The target is a DUF4440 domain-containing protein.

Target sequence: MKTLKLTAFLTLLLFATSQIYSQNRDLETEKETVLEVMKSYKDALQNLTTEGTFELFTKDSKVFESGGVEGTYSHYIEHHLGPELGHFKSFTFSDYEIDVQVDAPYAFTTETYVYTIVLNPDDKGNSRTIKKKGVATSILKKIDDKWKIIKTHSSSRNTK

Starting binder sequence: GSEEELEYYLRKMDEAGFSEKDKALFTYQFYSDDSQDFLEALEEWLEENGLEDLDSLTDEERDEAIDYAEEEASSYSPFFIYVLDRLFQ

The two are predicted to dock like this:
Amino acid sequence: MKTLKLTAFLTLLLFATSQIYSQNRDLETEKETVLEVMKSYKDALQNLTTEGTFELFTKDSKVFESGGVEGTYSHYIEHHLGPELGHFKSFTFSDYEIDVQVDAPYAFTTETYVYTIVLNPDDKGNSRTIKKKGVATSILKKIDDKWKIIKTHSSSRNTK
Amino acid sequence: GSEEELEYYLRKMDEAGFSEKDKALFTYQFYSDDSQDFLEALEEWLEENGLEDLDSLTDEERDEAIDYAEEEASSYSPFFIYVLDRLFQ
């Protein structure tokens, strides 16, 4: 009787630890996928393009920037960021850090970075450089087996 | 931020050869708090230097005015800087 109860207890313990291990691996996979979404967005901006970015957001996503209410991602690109990219010589993110928390079907990110924009040169060949420290918080949702940004809020300030 | 001030900038942008898309972007951003803070700082610089408008600025004065506004404003649009660098060339 003691041997049977001990065997049953150890078997339940091994099953419970196996379930915990599987859940941790699934969580890390979800975090990596969310990170890839956020990196894909930043990489597109560094390439001065919005190609491939619309699929990263939901159609009814909400974008906020430095106190501005930008509407959906499509509206933000059409009226703000998209046209602006055409005037940049380069757009670079440095000191990039990201925190990812997953509570499926939702995820929450915080990004911190420095961005540097070199404007297209003027008629004399001079290019002004703009460098700012930025912070972004985003909410993602897993929809049809894909992580998509449903809300993002970014701000920036001059570097010291 | 008045409609008269916006019309001034849009006319200058048209004279400088900016597209209708660029003028639409400028109009979209003009009434934002970031842009208004920047433009107010720019006007402050003009007043402190005894200048009436942007038309009379040399390249060096324009750079100084933009640098001042960048430091004084809490935030600003990179596009506004792009426009101002070209507005009076």

Every structure and outcome described here was computed, and none was measured.

The first round tested K21A/I66L, whose predicted effect on binding was detrimental. Binder K21 had rested against target P83, and alanine made no steady contact in its place. Leucine at 66 packed on target R128 as isoleucine had. The lost contact was the likelier cause, and the starting design remained the parent sequence.

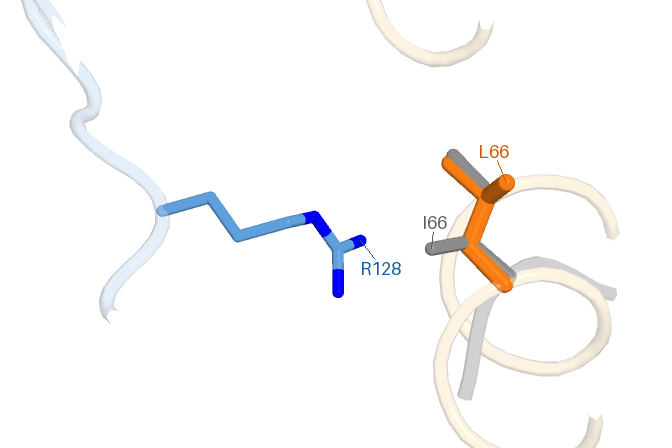
I66L beside target R128, with the old side chain in gray, the new one in orange and the target in blue. In every panel, a dashed line is a polar contact in that particular model; the text follows the consensus of the predictions, so the two can differ.

Round two introduced D34A/D63S/D85N. All told, this variant was predicted to bind more weakly, and it was dropped. Binder D63 and D85 had both formed salt bridges with target R128; serine offered a hydrogen bond instead, and asparagine only grazed it. A34 lost a marginal contact with target S66. Removing two negative charges around the arginine probably outweighed the new contacts near target N120, D122 and D123.

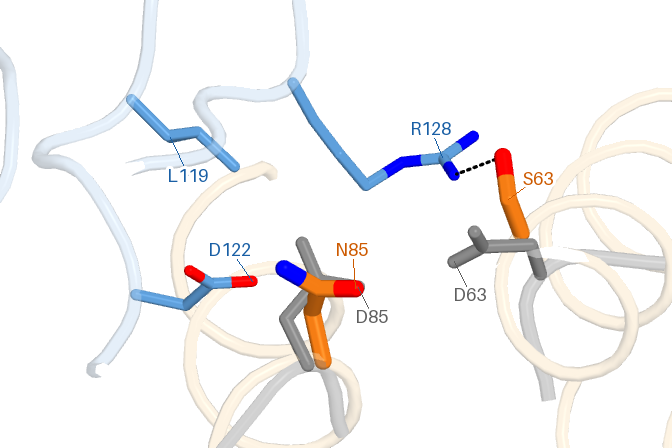
D85N and D63S with target L119, D122 and R128.

In round three, K21A alone lowered predicted binding and was set aside. The contact with target P83 disappeared again, which suggested that lysine's long carbon chain provided packing beyond the reach of a methyl group. This swap could therefore have accounted for the first round's result.

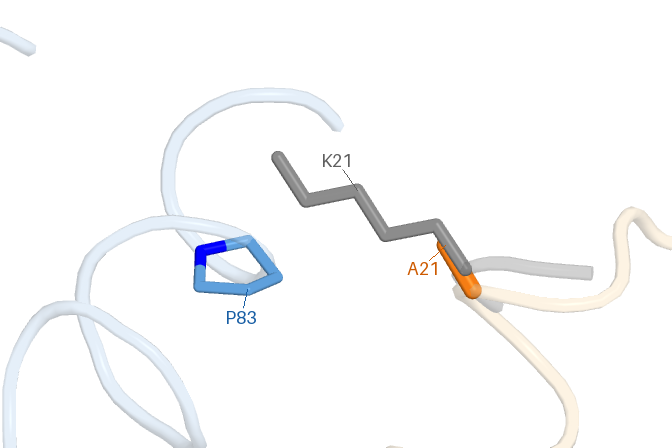
K21A beside target P83.

When Y76H/F79N/R86N was applied in round four, predicted binding went up, and the variant became the parent sequence. At the start of binder helix 5, F79 had packed on target E84 and H87. Asparagine kept the E84 contact and hydrogen-bonded to H87, plausibly a better match for these polar neighbors. The other swaps shed contacts: H76 retained only packing on target K132, and N86 still touched target D122 but lacked arginine's hydrogen bonds to the backbone of N120 and P121. No swap could be credited individually.

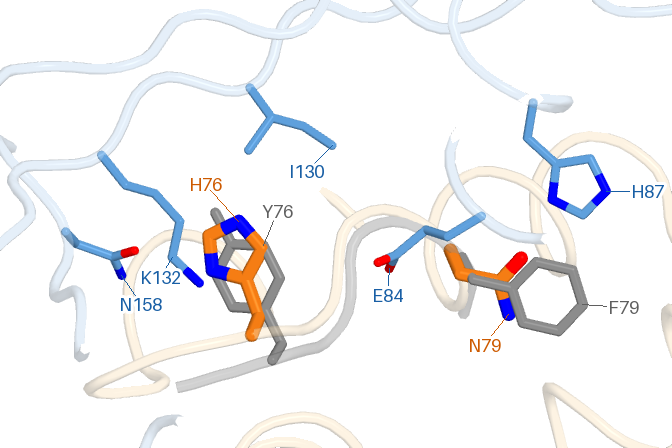
Y76H and F79N with target E84, H87, I130, K132 and N158.

Round five gave reason to expect that L25N/E70W/S74M made binding much weaker, so it was discarded. L25, in binder helix 2, had packed on target H80, P83 and E84, whereas asparagine reached only P83. Binder W70 traded a backbone hydrogen bond with target N158 for packing on I130 and K132, and position 74 remained peripheral. Binder R62 also came close to the like-charged target K124. The loss of leucine's nonpolar surface may have contributed.

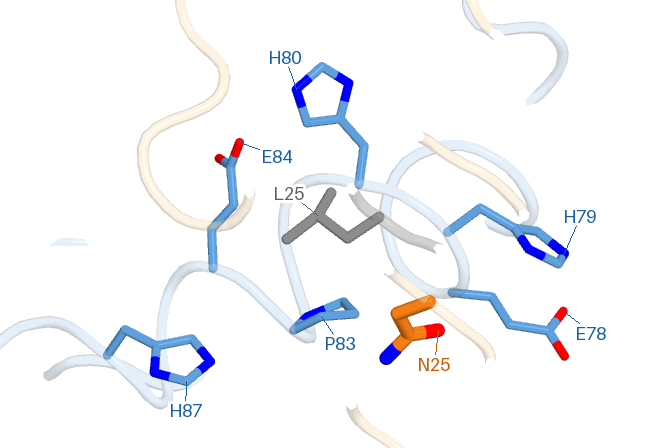
L25N with target H79, H80, P83 and E84.

The modelled effect of P78W in round six was unfavorable, and proline stayed. Binder P78 had sat against the hydrophobic target residues F88, I117 and I130. Tryptophan kept these partners and added E84, and new polar contacts appeared elsewhere, but binder K21, D22 and L25 lost their respective contacts with target P83, H87 and H80. The bulky ring seemed to be accommodated at the expense of helix 2.

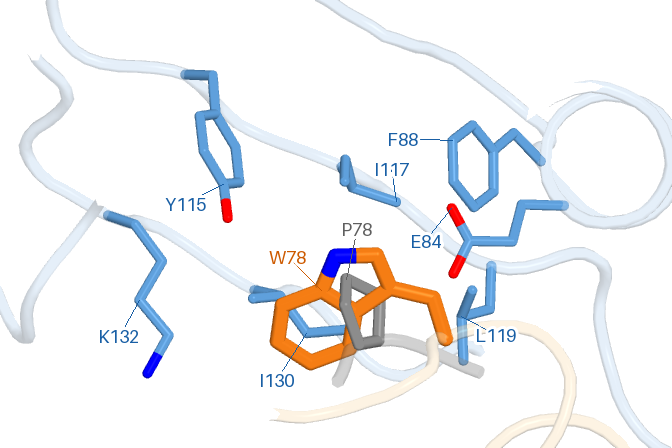
P78W with target E84, F88, I117 and I130.

Round seven combined L25F/E70V/Y82L. Overall, this variant was predicted to bind far more weakly and was not kept. It could not be placed reliably on the target, so its contacts were unknown. The swaps had enlarged the binder residue facing target H80, P83 and E84, removed an acid near N158, and taken away the ring lying on H87, L119 and N120. Any of these could have mattered.

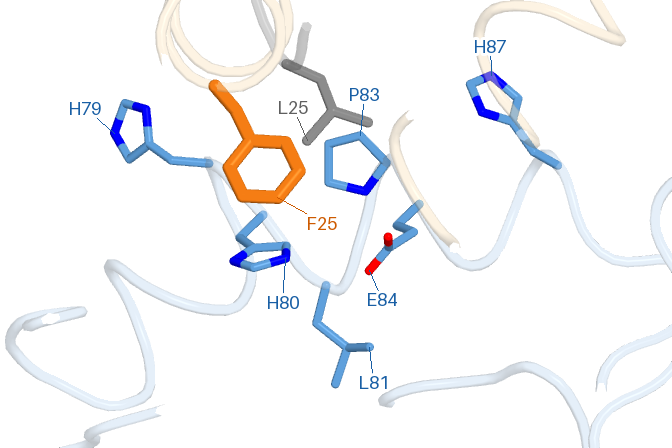
L25F, with the variant laid onto the parent's pose, beside target H80, P83 and E84.

In round eight, I66L/N79L sharply lowered predicted binding and was rejected. No dependable binding arrangement emerged. Leucine at 66 had preserved its contact with target R128 in the first round, so suspicion fell more on L79, whose side chain could not hydrogen-bond to target H87.

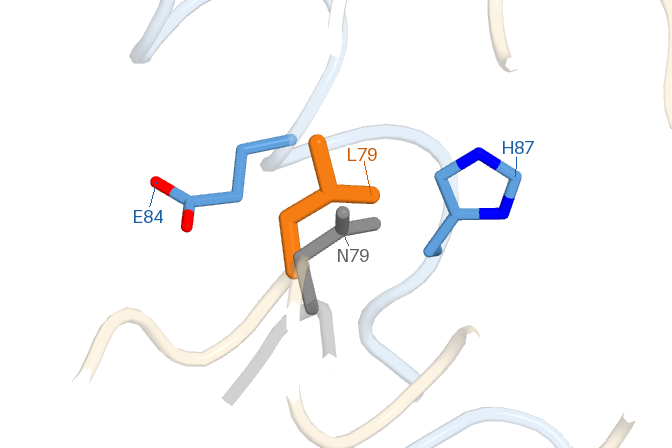
N79L with target E84 and H87.

With Y28F/I66M/E70S applied in round nine, predicted binding fell steeply, and the parent sequence stood. The model of the complex was too uncertain to interpret. Binder Y28 had packed on target H79 and H80 and hydrogen-bonded to the target's E70, a bond that phenylalanine's ring could not supply. The other swaps altered binder residues touching target R128 and N158, so the hydroxyl's role was not isolated.

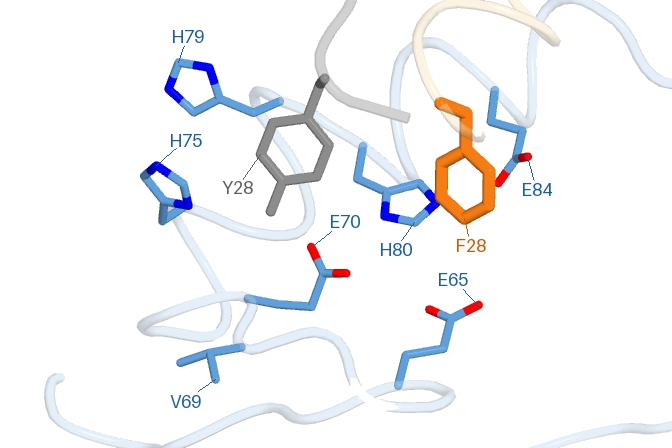
Y28F, with the variant laid onto the parent's pose, near target E70, H75, H79 and H80.

In round ten, K21V/A73Q was expected to make binding much weaker and went no further. The variant found no convincing position on the target. Valine, like alanine, may have been too short to replace lysine against target P83. Binder A73 had made a backbone hydrogen bond with target N158, and the contacts did not reveal whether glutamine disturbed it.

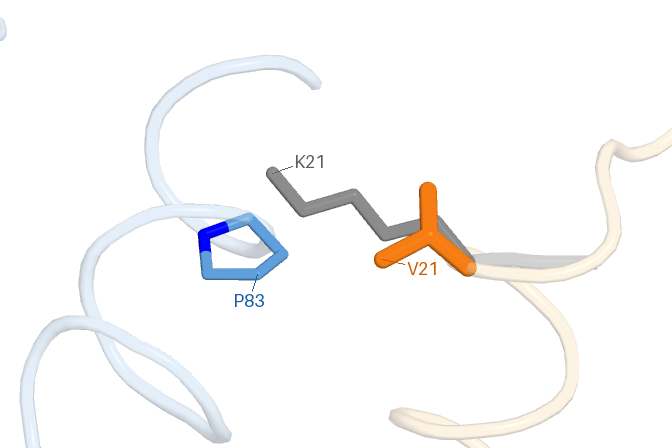
K21V, with the variant laid onto the parent's pose, beside target P83.

The predicted effect of N79R in round eleven was strongly detrimental, and asparagine was retained. Arginine packed on target E84 and H87 but lost the hydrogen bond to H87 and formed no salt bridge with E84. Binder K21 also lost target P83, and L25 lost H80 and E84. The site appeared to suit a compact polar side chain better than a long charged one.

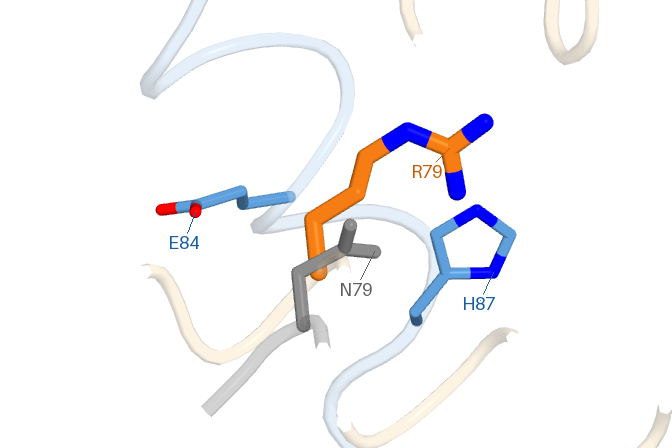
N79R with target E84 and H87.

Round twelve tested D22L/I81V. On balance, the variant was predicted to bind far more weakly, and it was dropped. No trustworthy complex was obtained. Leucine could not reproduce the side-chain hydrogen bonding available to binder D22, which had bonded to target H87, while valine shortened the residue packed on target L119, R128 and I130. This round alone could not separate the two.

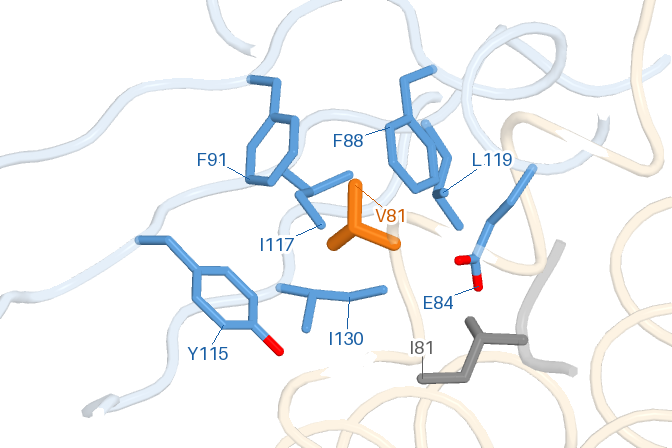
I81V, with the variant laid onto the parent's pose, near target I117, L119 and I130.

In round thirteen, H76Y/I81V raised predicted binding and became the parent sequence. Binder H76 had only packed on target K132; the restored tyrosine also reached I130 and regained a backbone hydrogen bond with K132. V81 kept all of isoleucine's partners. Valine was thus tolerated here, which pointed to D22L as the likelier problem in round twelve. The return to tyrosine also suggested that histidine had not driven the gain in round four.

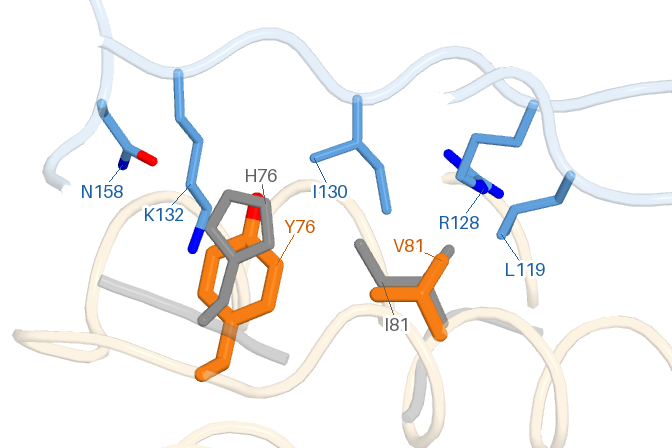
I81V and H76Y with target L119, R128, I130 and K132.

When S77H/Y82L was applied in round fourteen, predicted binding went far down, and neither swap was kept. The variant's placement was unreliable. Binder S77 had hydrogen-bonded to target E84, and histidine may have been too large there. Y82L had also featured in round seven, hinting that leucine could not replace the ring against target H87 and L119.

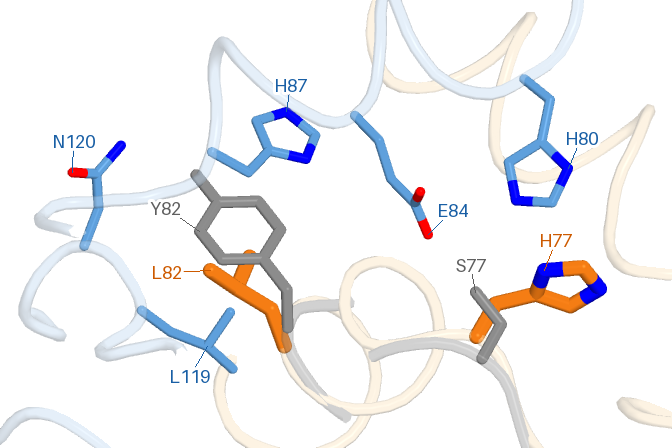
Y82L and S77H with target H80, E84, H87, L119 and N120.

Round fifteen gave reason to expect that E70D made binding stronger, and the swap entered the parent sequence. Aspartate, in binder helix 4, kept the backbone hydrogen bond with target N158 and added a salt bridge with K132. The shorter side chain apparently placed its charge better for this lysine. That seemed to outweigh the loss of hydrogen bonds from binder Y76 to target K132 and from binder S77 to target E84.

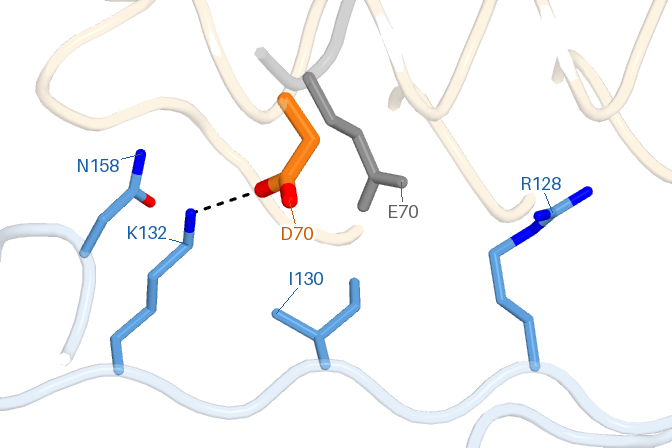
E70D with target R128, I130, K132 and N158.

The computed effect of K21A/D70E/S74P in round sixteen was highly unfavorable, leaving the parent sequence unchanged. No credible pose was found. The variant repeated a swap that had cost the contact with target P83 and reversed the one that had gained the bridge to K132. Proline may also have strained the binder loop that skimmed target S156, R157 and N158.

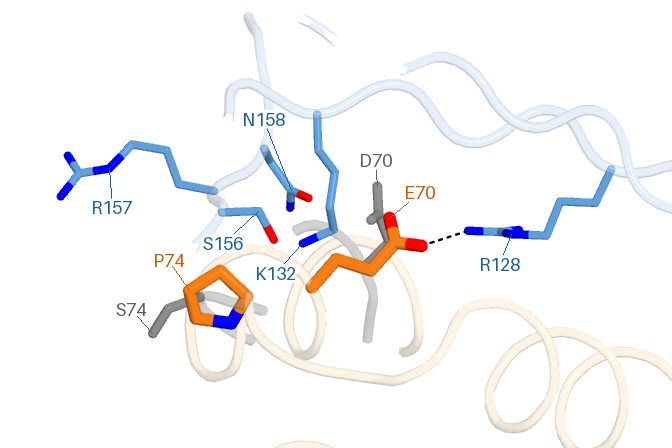
D70E and S74P with target K132, S156, R157 and N158.

Round seventeen introduced Y82D. Altogether, this variant was predicted to bind far more weakly and was discarded. It had no reliable placement, but as a single swap it showed the importance of binder Y82. Since neither aspartate nor the leucine variants had preserved predicted binding, the broad aromatic surface against target H87 and L119 was probably what mattered.

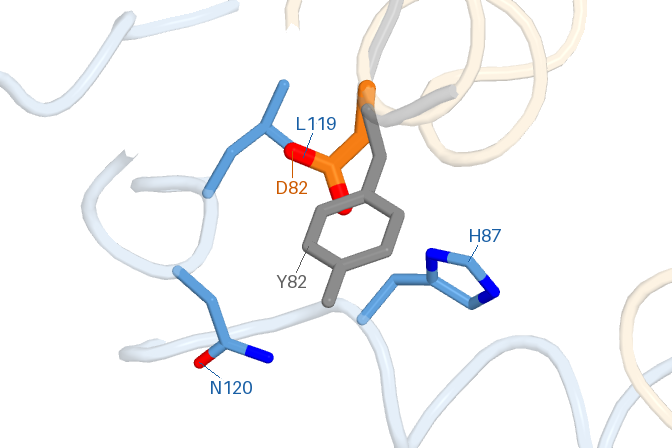
Y82D with target H87, L119 and N120.

The best design came from round fifteen and carried E70D/F79N/I81V/R86N relative to the start. It was predicted to bind far better than the starting binder, with a confidently modelled interface.

Final binder sequence: GSEEELEYYLRKMDEAGFSEKDKALFTYQFYSDDSQDFLEALEEWLEENGLEDLDSLTDEERDEAIDYADEEASSYSPNFVYVLDNLFQ

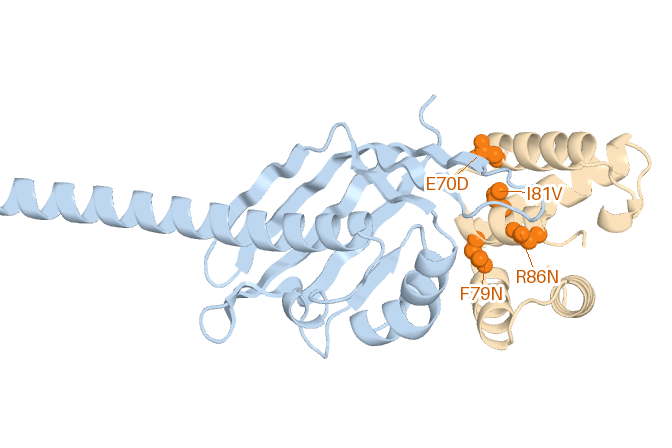
The final complex, with the target in pale blue, the binder in pale orange and side chains that differ from the start as orange spheres.

Against this target, the predictions favored compact nonpolar residues, binder P78 and V81, on the patch formed by target F88, I117, L119 and I130, together with the aromatic Y82 over target H87 and L119. They favored acids opposite the target's basic residues: binder D63, D67 and D85 around R128, and D70 at K132, with tyrosine at 76 alongside. Target H87 was best matched by short hydrogen-bonding side chains at binder positions 22 and 79. Along helix 2, the preferred design kept the long K21 on target P83, L25 on H80, P83 and E84, and Y28 bonded to the target's E70, although several of these preferences rested on combined swaps.

The predictions argued against shortening binder K21, neutralizing the acids around target R128 and removing the ring at binder position 82. They also disfavored tryptophan at 78 and arginine at 79, both of which kept their local partners while costing contacts in helix 2.